Engineer: The target is an archaeal protein containing a TrmB transcription regulator N-terminal domain. Its site is mostly helical, with hydrophobic and charged side chains and some adjoining loops, and the binder is a 68-residue helical minibinder.

Target sequence: MRKGGAFCETYGKSIRNTVLEYLLENQALDFAVGDMAREVKISRPKAYEIIGELEKKGFVAKSRIIGKTQLYLLNKTNPRAKLLMKSFKECLRLVAEEHLDNHAHSAVQSSRAGLAYAKSI

Starting binder: QKMMDKVYGLAKFYAERAREEGSIEGVERRGRNAAKNFAEDDEEVEYTEEEIEALLEEFSAILRALLQ

This is the structural model for those sequences.
């Protein structure tokens, strides 16, 4: 399995939590199960098993077919999926805050977003 | 300010993950997605798309500097 992000940092690293984290990190785009399996470094049979369970529970839905490949998408209207999305944002906040406590701001990090924004107008 | 601090903290976290994997490429994409989620759902400030793109570019710059 790939290294855990903020979700797995809070809830532990498991195959299911690694798949859930993938869905949460990529919630704007549909995905192919085979591509997800390769990215999170799990077997394709296990990936299809987990996505099938999540689809049955309403967490993901079939979106479109490209060529012969069925794509899936996080079901953002499902109330439990919304709760999961809120929890993910809290997981992000926690890791950001934990890593903030041990840093000093550098010149590289402190100014360039403002300048890039100004130039783009 | 407070959003830039959060972006920095995220960049530190994802830099640690990149060192553990020995590669930045997939980790940078994951971190940019995380930073975007922060900015889009901030309850106090509604960022424009241009402001979000600037925050993501700053995230990438910090991440690459940390991995120098």
């Amino acid at each position: 399995m790939r290294k855990g992000g903020a979700f797995c940092e809070t809830y532990g690293k498991s195959i299911r939590n690694t798949v859930l984290e993938y869905l949460l990190e990529n919630q704007a785009l549909d995905f192919a199960v085979g591509d997800m399996a390769r990215e999170v470094k799990i077997s394709r049979p296990k990936a299809y098993e987990i996505i099938g369970e999540l689809e049955k529970k309403g967490f993901v839905a079939k979106s479109r077919i490209i060529g012969k490949t069925q794509l899936y998408l996080l079901n953002k209207t499902n109330p439990r999926a919304k709760l999961l999305m809120k929890s993910f944002k809290e997981c992000l906040r926690l890791v950001a805050e934990e890593h903030l406590d041990n840093h000093a701001h550098s010149a590289v990090q402190s100014s360039r977003a403002g300048l890039a924004y100004a130039k783009s107008i | 300010q407070k959003m830039m601090d959060k972006v920095y903290g995220l960049a530190k976290f994802y830099a640690e993950r990149a060192r553990e994997e020995g590669s930045i490429e997939g980790v940078e994409r994951r971190g940019r997605n995380a930073a975007k989620n922060f900015a889009e759902d901030d309850e106090e400030v509604e960022y424009t798309e241009e402001e979000i793109e600037a925050l993501l570019e700053e995230f990438s710059a910090i991440l690459r500097a940390l991995l120098q």

Analyst: Every structure and binding outcome here is a computational estimate, and none has been measured. Each round mutates the baseline, meaning the best binder so far.

Engineer: What does Arg30Trp/Phe38Glu do?

Analyst: Both sit in binder helix 2. Arg30 forms salt bridges with target Glu21 and Glu25 and hydrogen-bonds to the target's Lys3 backbone, while Phe38 rests against target Leu92, Arg93 and Ala96. The result is a large predicted loss, with no reliable bound arrangement. Removing the charge pairing or putting a carboxylate on a hydrophobic patch could each be responsible.

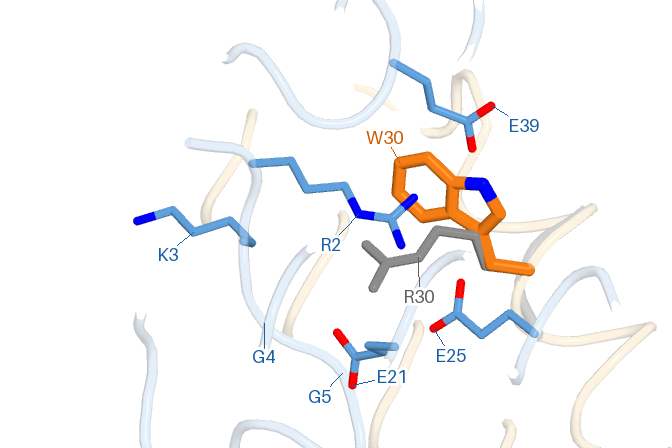
Arg30Trp laid onto the baseline pose, with the old side chain gray, the new one orange and target residues, including Glu21 and Glu25, blue. These views use one predicted model apiece and draw its polar contacts as dashes; the text follows the consensus of the predictions, so the two can differ.

Engineer: And Met4Leu/Arg30Glu?

Analyst: Met4, in helix 1, has no consistent partner, while Arg30 pairs with those target glutamates. Predicted binding is weaker, and the binder's placement is uncertain. Repulsion between acidic side chains is a plausible cause, though this pair doesn't isolate it.

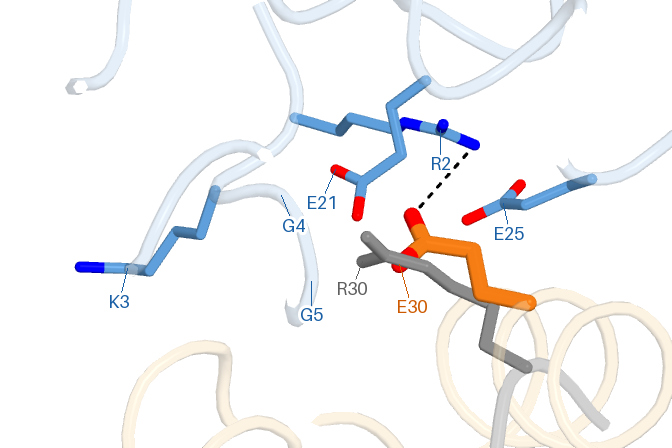
Arg30Glu with target Arg2, Lys3, Glu21 and Glu25.

Engineer: How about Ile24Glu/Thr48Ser?

Analyst: Neither Ile24 in helix 2 nor Thr48 in a loop keeps contact with the target. Predicted affinity is about the same. The replacements also stay clear of it, which probably explains why.

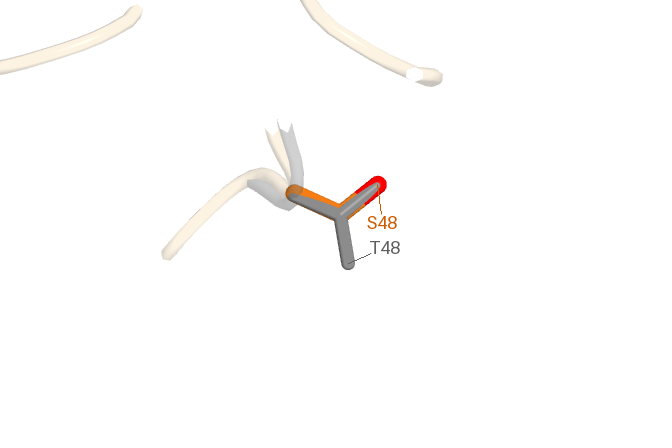
Thr48Ser, with the old binder laid onto the new pose and no target residue near enough to draw.

Engineer: What happens with Arg29Lys?

Analyst: Arg29, in helix 2, forms a salt bridge with target Glu39. The modelled interaction holds steady. Lysine only grazes that glutamate, suggesting the bridge contributes little.

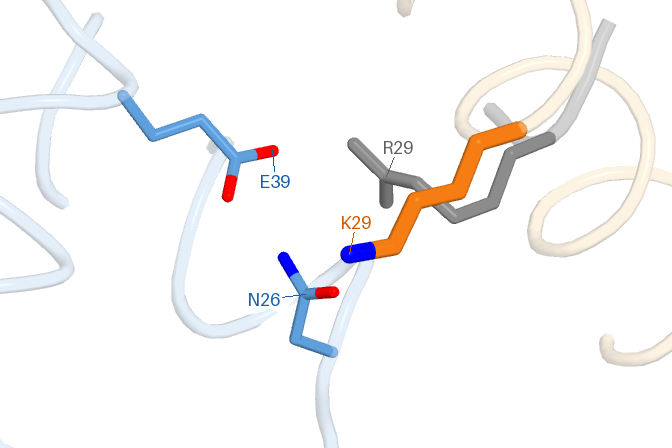
Arg29Lys with target Asn26 and Glu39.

Engineer: And Asp5Ala/Phe13Gly, in helix 1?

Analyst: Asp5 lies against target Leu100, and Phe13 spans target Gly5, Ala6, Glu9, Val95 and His99. Predicted affinity falls. Both replacements make only faint contact, and the binder shifts, gaining some packing but losing links that include binder Glu16 to target His99 and binder Arg17 to target Glu9. The missing ring and glycine's poor helix propensity are likely causes, but Asp5Ala may contribute.

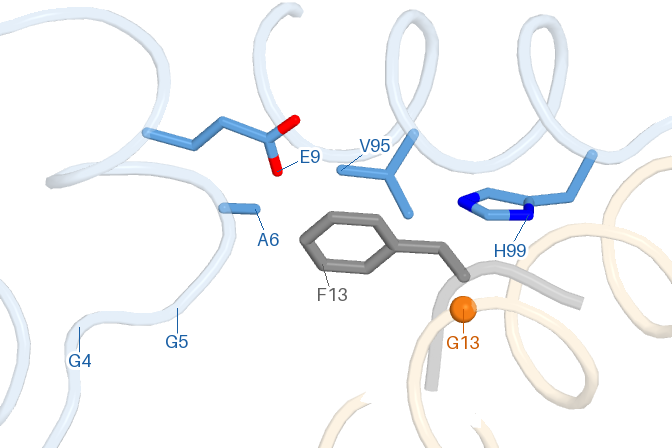
Phe13Gly with target Gly5, Ala6, Glu9, Val95 and His99.

Engineer: What about Gly9Ile/Glu51Phe?

Analyst: Gly9, in helix 1, lightly contacts target Val95, Ala96, His99 and Leu100, while Glu51 in helix 3 has no regular partner. The pair is predicted to impair binding severely, and no dependable pose emerges. A branched side chain may not fit where glycine lets the helices approach closely, although the mutations aren't separated.

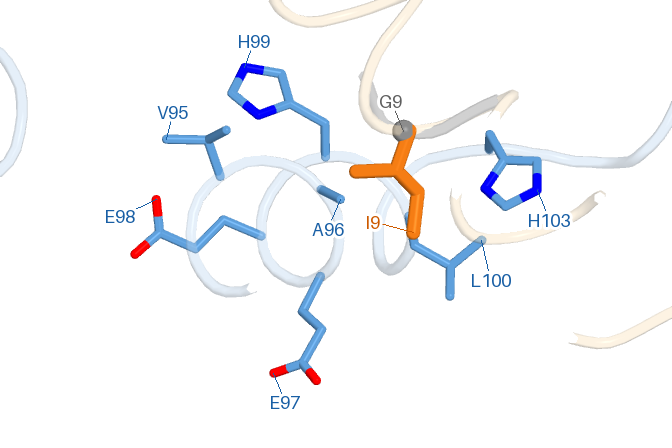
Gly9Ile laid onto the baseline pose, with target Val95, Ala96, His99 and Leu100.

Engineer: How does Glu21Lys fare?

Analyst: The binder's own Glu21, in helix 1, touches target Lys3 and hydrogen-bonds to its backbone. Predicted binding is essentially unchanged. Lysine hardly reaches that residue, but binder Asn37 gains hydrogen bonds to the backbone of target Leu24 and Glu25, perhaps compensating.

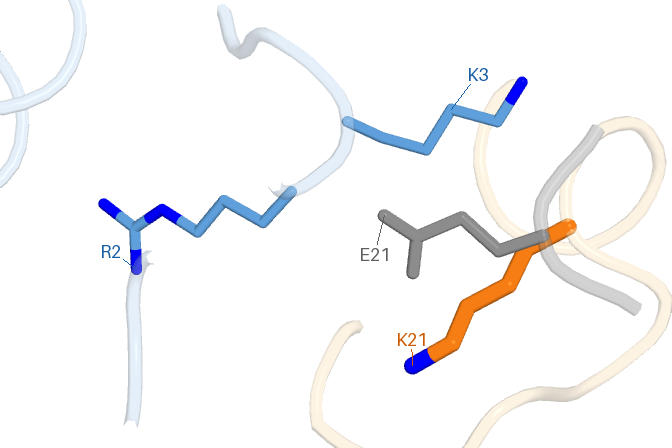
Binder Glu21Lys with target Arg2 and Lys3.

Engineer: And Asn37Phe?

Analyst: In the baseline, still the starting design, Asn37 in helix 2 only brushes target Leu24, Gln27, Phe88 and Leu92. Predicted affinity rises sharply, and this becomes the baseline. The ring nestles among target Gln27, Met85, Phe88, Lys89 and Leu92, and binder Phe38 now also meets that lysine. Phenylalanine seems to fill a largely hydrophobic hollow that the small amide leaves open.

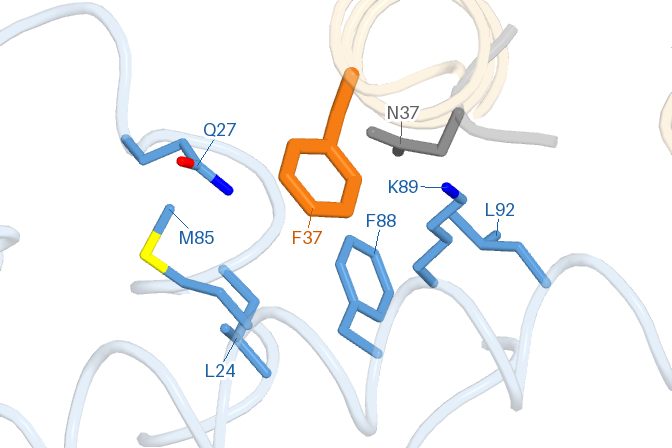
Asn37Phe with target Gln27, Met85, Phe88, Lys89 and Leu92.

Engineer: What does Gln1Asn/Phe37Gln do?

Analyst: Gln1, at the binder's tip, skims target Tyr117, and Phe37 occupies that hollow. The modelled interaction gets weaker. Asn1 remains marginal. Gln37 hydrogen-bonds to target Gln27 and the Leu24 backbone and still meets target Phe88, but gives up the other hydrophobic contacts. Polar bonds apparently don't repay the lost packing.

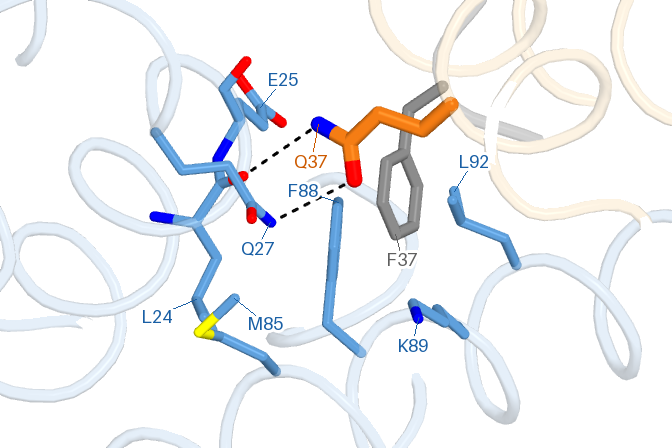
Phe37Gln with target Leu24, Gln27, Phe88 and Leu92.

Engineer: How about Ala34Trp?

Analyst: Ala34, in helix 2, sits against target Leu92. Predicted binding is far weaker, and the binder can't be placed with confidence. A space that suits a methyl group probably cannot take an indole ring.

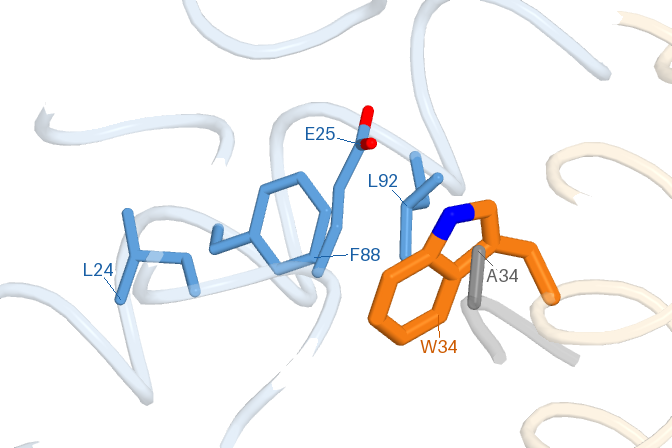
Ala34Trp with target Leu24, Glu25, Phe88 and Leu92.

Engineer: And Gln1Asn/Phe38Leu?

Analyst: Gln1 skims target Tyr117, while Phe38 covers target Lys89, Leu92 and Arg93. Predicted affinity stays level, so the baseline stands. Asn1 has no lasting contact, and Leu38 keeps only target Leu92, which binder Phe37 loses. Binder Glu43 gains a salt bridge with target Lys89. A smaller hydrophobic residue seems adequate at 38, possibly helped by that bridge.

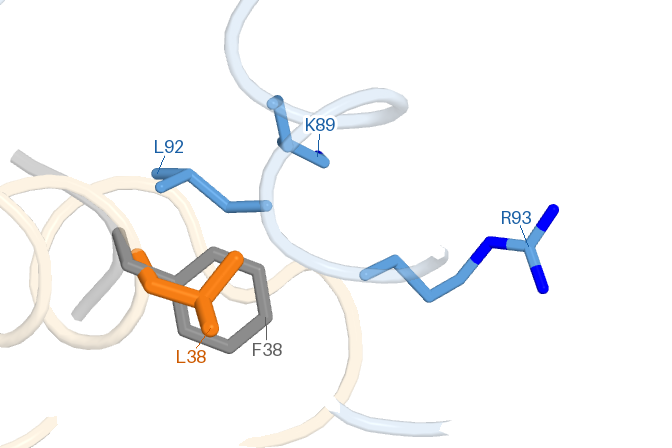
Phe38Leu with target Lys89, Leu92 and Arg93.

Engineer: What happens with Phe37Met?

Analyst: Phe37 contacts target Gln27, Met85, Phe88, Lys89 and Leu92. This is a predicted loss. Methionine no longer reaches target Gln27 or Met85, and binder Leu10, Phe38 and Asp41 also shed contacts. Hydrophobicity alone looks insufficient, so the ring's breadth and rigidity probably matter.

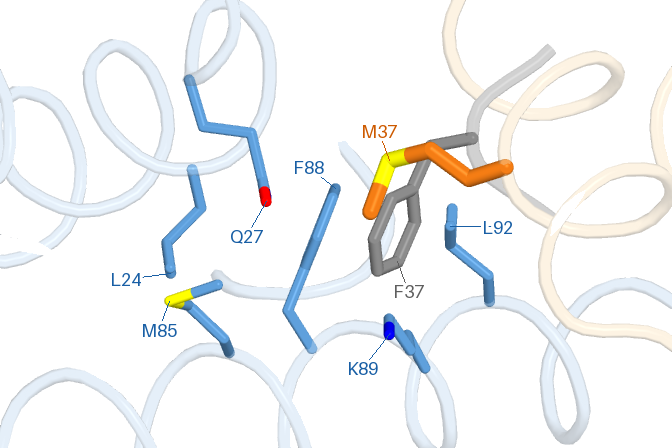
Phe37Met with target Gln27, Met85, Phe88, Lys89 and Leu92.

Engineer: What about Lys6Tyr?

Analyst: Lys6, in helix 1, makes only glancing contact with target Ala96. The mutation is predicted to improve binding and joins the baseline. Tyrosine lies along target Arg93, Ala96 and Glu97, hydrogen-bonding to the arginine and glutamate. A ring tipped with a hydroxyl plausibly suits this nonpolar spot with charged edges.

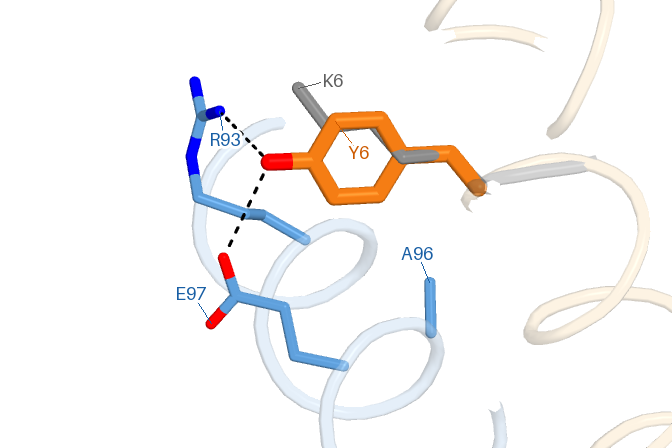
Lys6Tyr with target Arg93, Ala96 and Glu97.

Engineer: And Tyr6Glu/Arg17Tyr?

Analyst: Tyr6 holds that patch, while Arg17, also in helix 1, pairs with target Glu9 and hydrogen-bonds to the target's Gly4 backbone. Predicted affinity falls. Glu6 puts negative charge near target Glu97, and Tyr17 engages target Lys3 instead of the arginine's partners. Repulsion, lost ring packing and the missing salt bridge could all contribute.

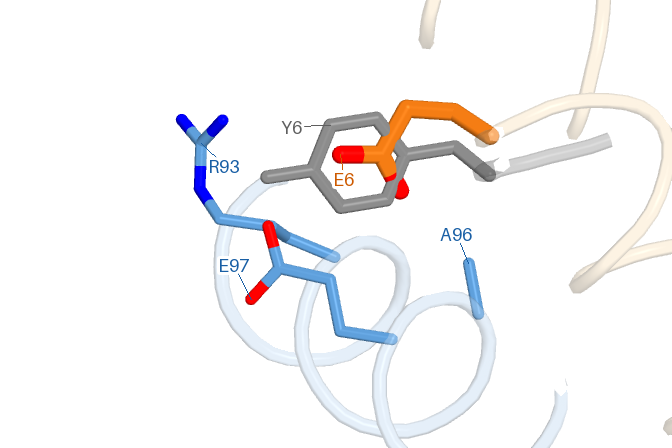
Tyr6Glu with target Arg93, Ala96 and Glu97.

Engineer: How does Lys12Glu/Phe38Asn fare?

Analyst: Lys12, in helix 1, leans on target His99 and hydrogen-bonds to its backbone, and Phe38 covers target Lys89, Leu92 and Arg93. The modelled interaction gets much weaker. Glu12 touches target His99 and His103 without that bond, and Asn38 scarcely reaches target Lys89. A need for hydrophobicity at 38 would fit the glutamate and leucine variants too, but none changes that position alone.

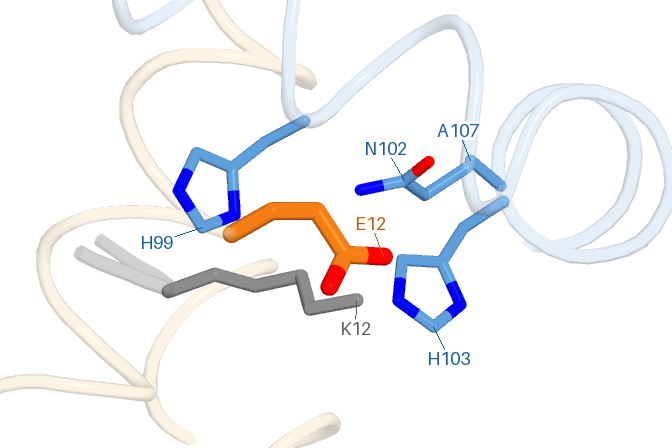
Lys12Glu with target His99, Asn102, His103 and Ala107.

Engineer: What does Gln1Ser/Asp41Ala do?

Analyst: Gln1 has no stable contact in this baseline. Asp41, in helix 2, meets target Lys89 through packing, a salt bridge and a backbone hydrogen bond. Predicted binding is stronger, and both mutations carry forward. Ser1 brushes target Ser120 and Ile121, Ala41 keeps all but the salt bridge, and binder Tyr6 loses its hydrogen bond to target Arg93. These contacts don't explain the gain. Alanine's helix preference might help, but neither mutation can be credited alone.

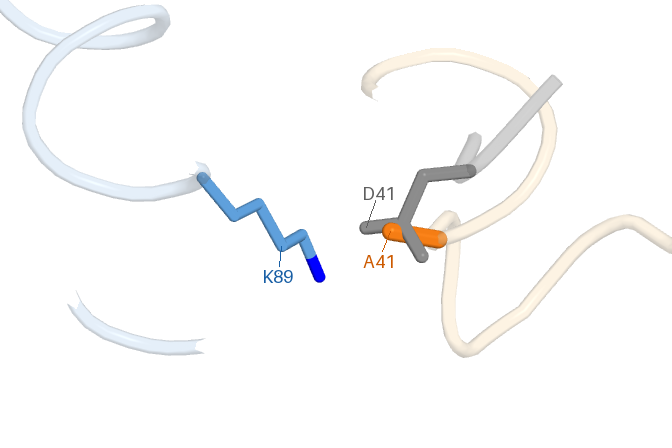
Asp41Ala with target Lys89.

Engineer: And Met4Leu by itself?

Analyst: Met4 now lightly touches target Tyr117 and Ser120. There is no appreciable predicted change. Leucine merely grazes target Ser111, so the position looks peripheral. That points to Arg30Glu as the cause of the earlier pair's predicted loss, though the baseline differs.

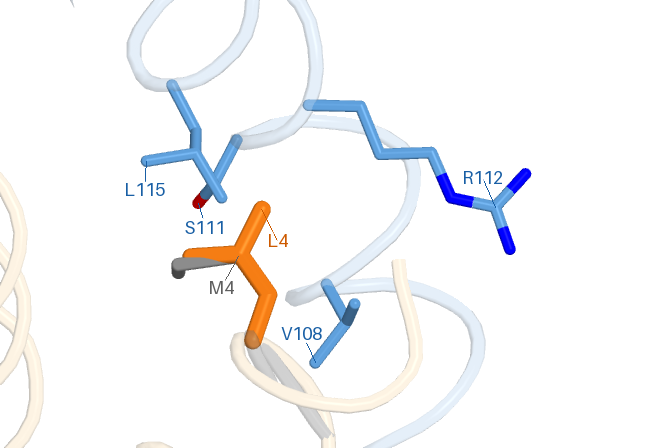
Met4Leu, with the old binder laid onto the new pose, near target Val108, Ser111, Arg112 and Leu115.

Engineer: How about Asp5Lys?

Analyst: Asp5 rests on target Leu100 and Tyr117, hydrogen-bonding to the latter. Predicted affinity is much the same. Lysine retains target Leu100, and binder Tyr8 picks up target Ala104, so the sign of the charge seems unimportant here.

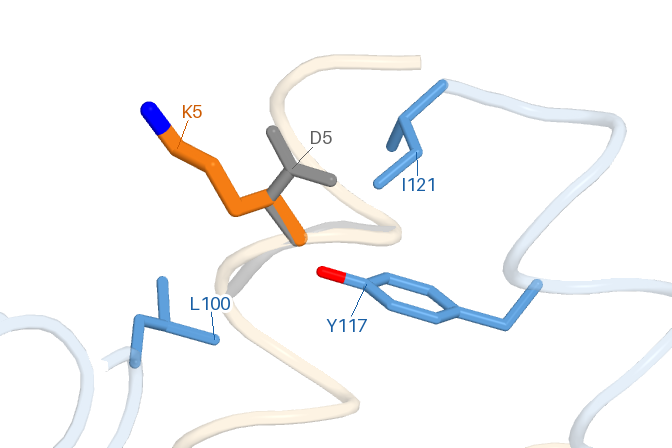
Asp5Lys with target Leu100, Tyr117 and Ile121.

Engineer: What happens with Arg29Asn?

Analyst: Arg29 still bridges to target Glu39. The modelled interaction is comparable, and the baseline stays. Asparagine finds no steady partner, and binder Asn33 loses its hydrogen bond to the target's Glu25 backbone. As with lysine, the bridge appears dispensable.

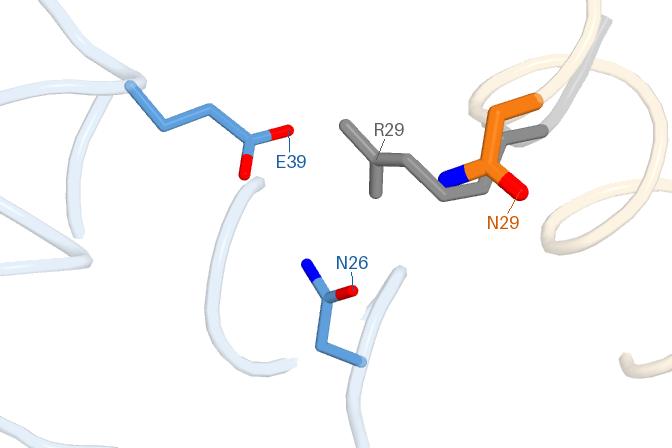
Arg29Asn with target Asn26 and Glu39.

Engineer: Which design ranks best overall?

Analyst: The one carrying Gln1Ser/Lys6Tyr/Asn37Phe/Asp41Ala, with a large predicted gain over the start and a confidently modelled interface.

Its sequence: SKMMDYVYGLAKFYAERAREEGSIEGVERRGRNAAKFFAEADEEVEYTEEEIEALLEEFSAILRALLQ

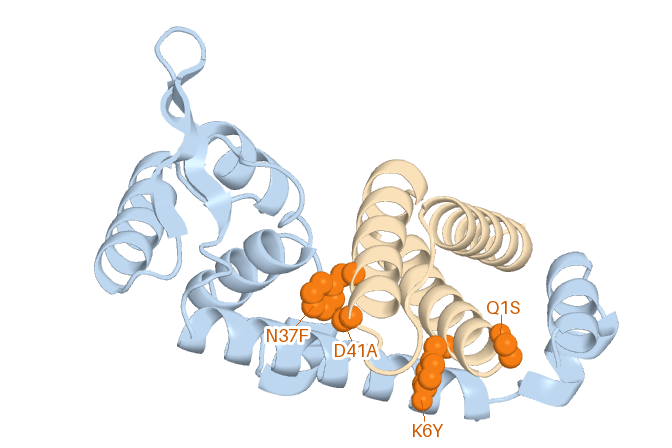
The whole final complex, with the target pale blue, the binder pale orange and side chains that differ from the start as orange spheres.

Engineer: So what does this target want from a binder?

Analyst: The predictions favor aromatic side chains along the target helix running from Met85 to Leu100. The clearest cases are binder Phe37, which outranks asparagine and methionine beside target Phe88, and binder Tyr6, which combines packing with a hydrogen bond to target Glu97. Paired mutations suggest, less firmly, keeping the binder's Phe13 ring, a hydrophobic residue at 38, and Arg17 and Arg30 opposite the target's glutamates. Ala41 is favored together with Ser1.

The predictions also favor a small side chain at binder position 34 and probably at 9, whereas 4, 5, 21 and 29 tolerate the substitutions tried. They argue against bulk where the helices approach closely, small polar or acidic groups on the patch around target Leu92, and negative charge facing target Glu21, Glu25 or Glu97.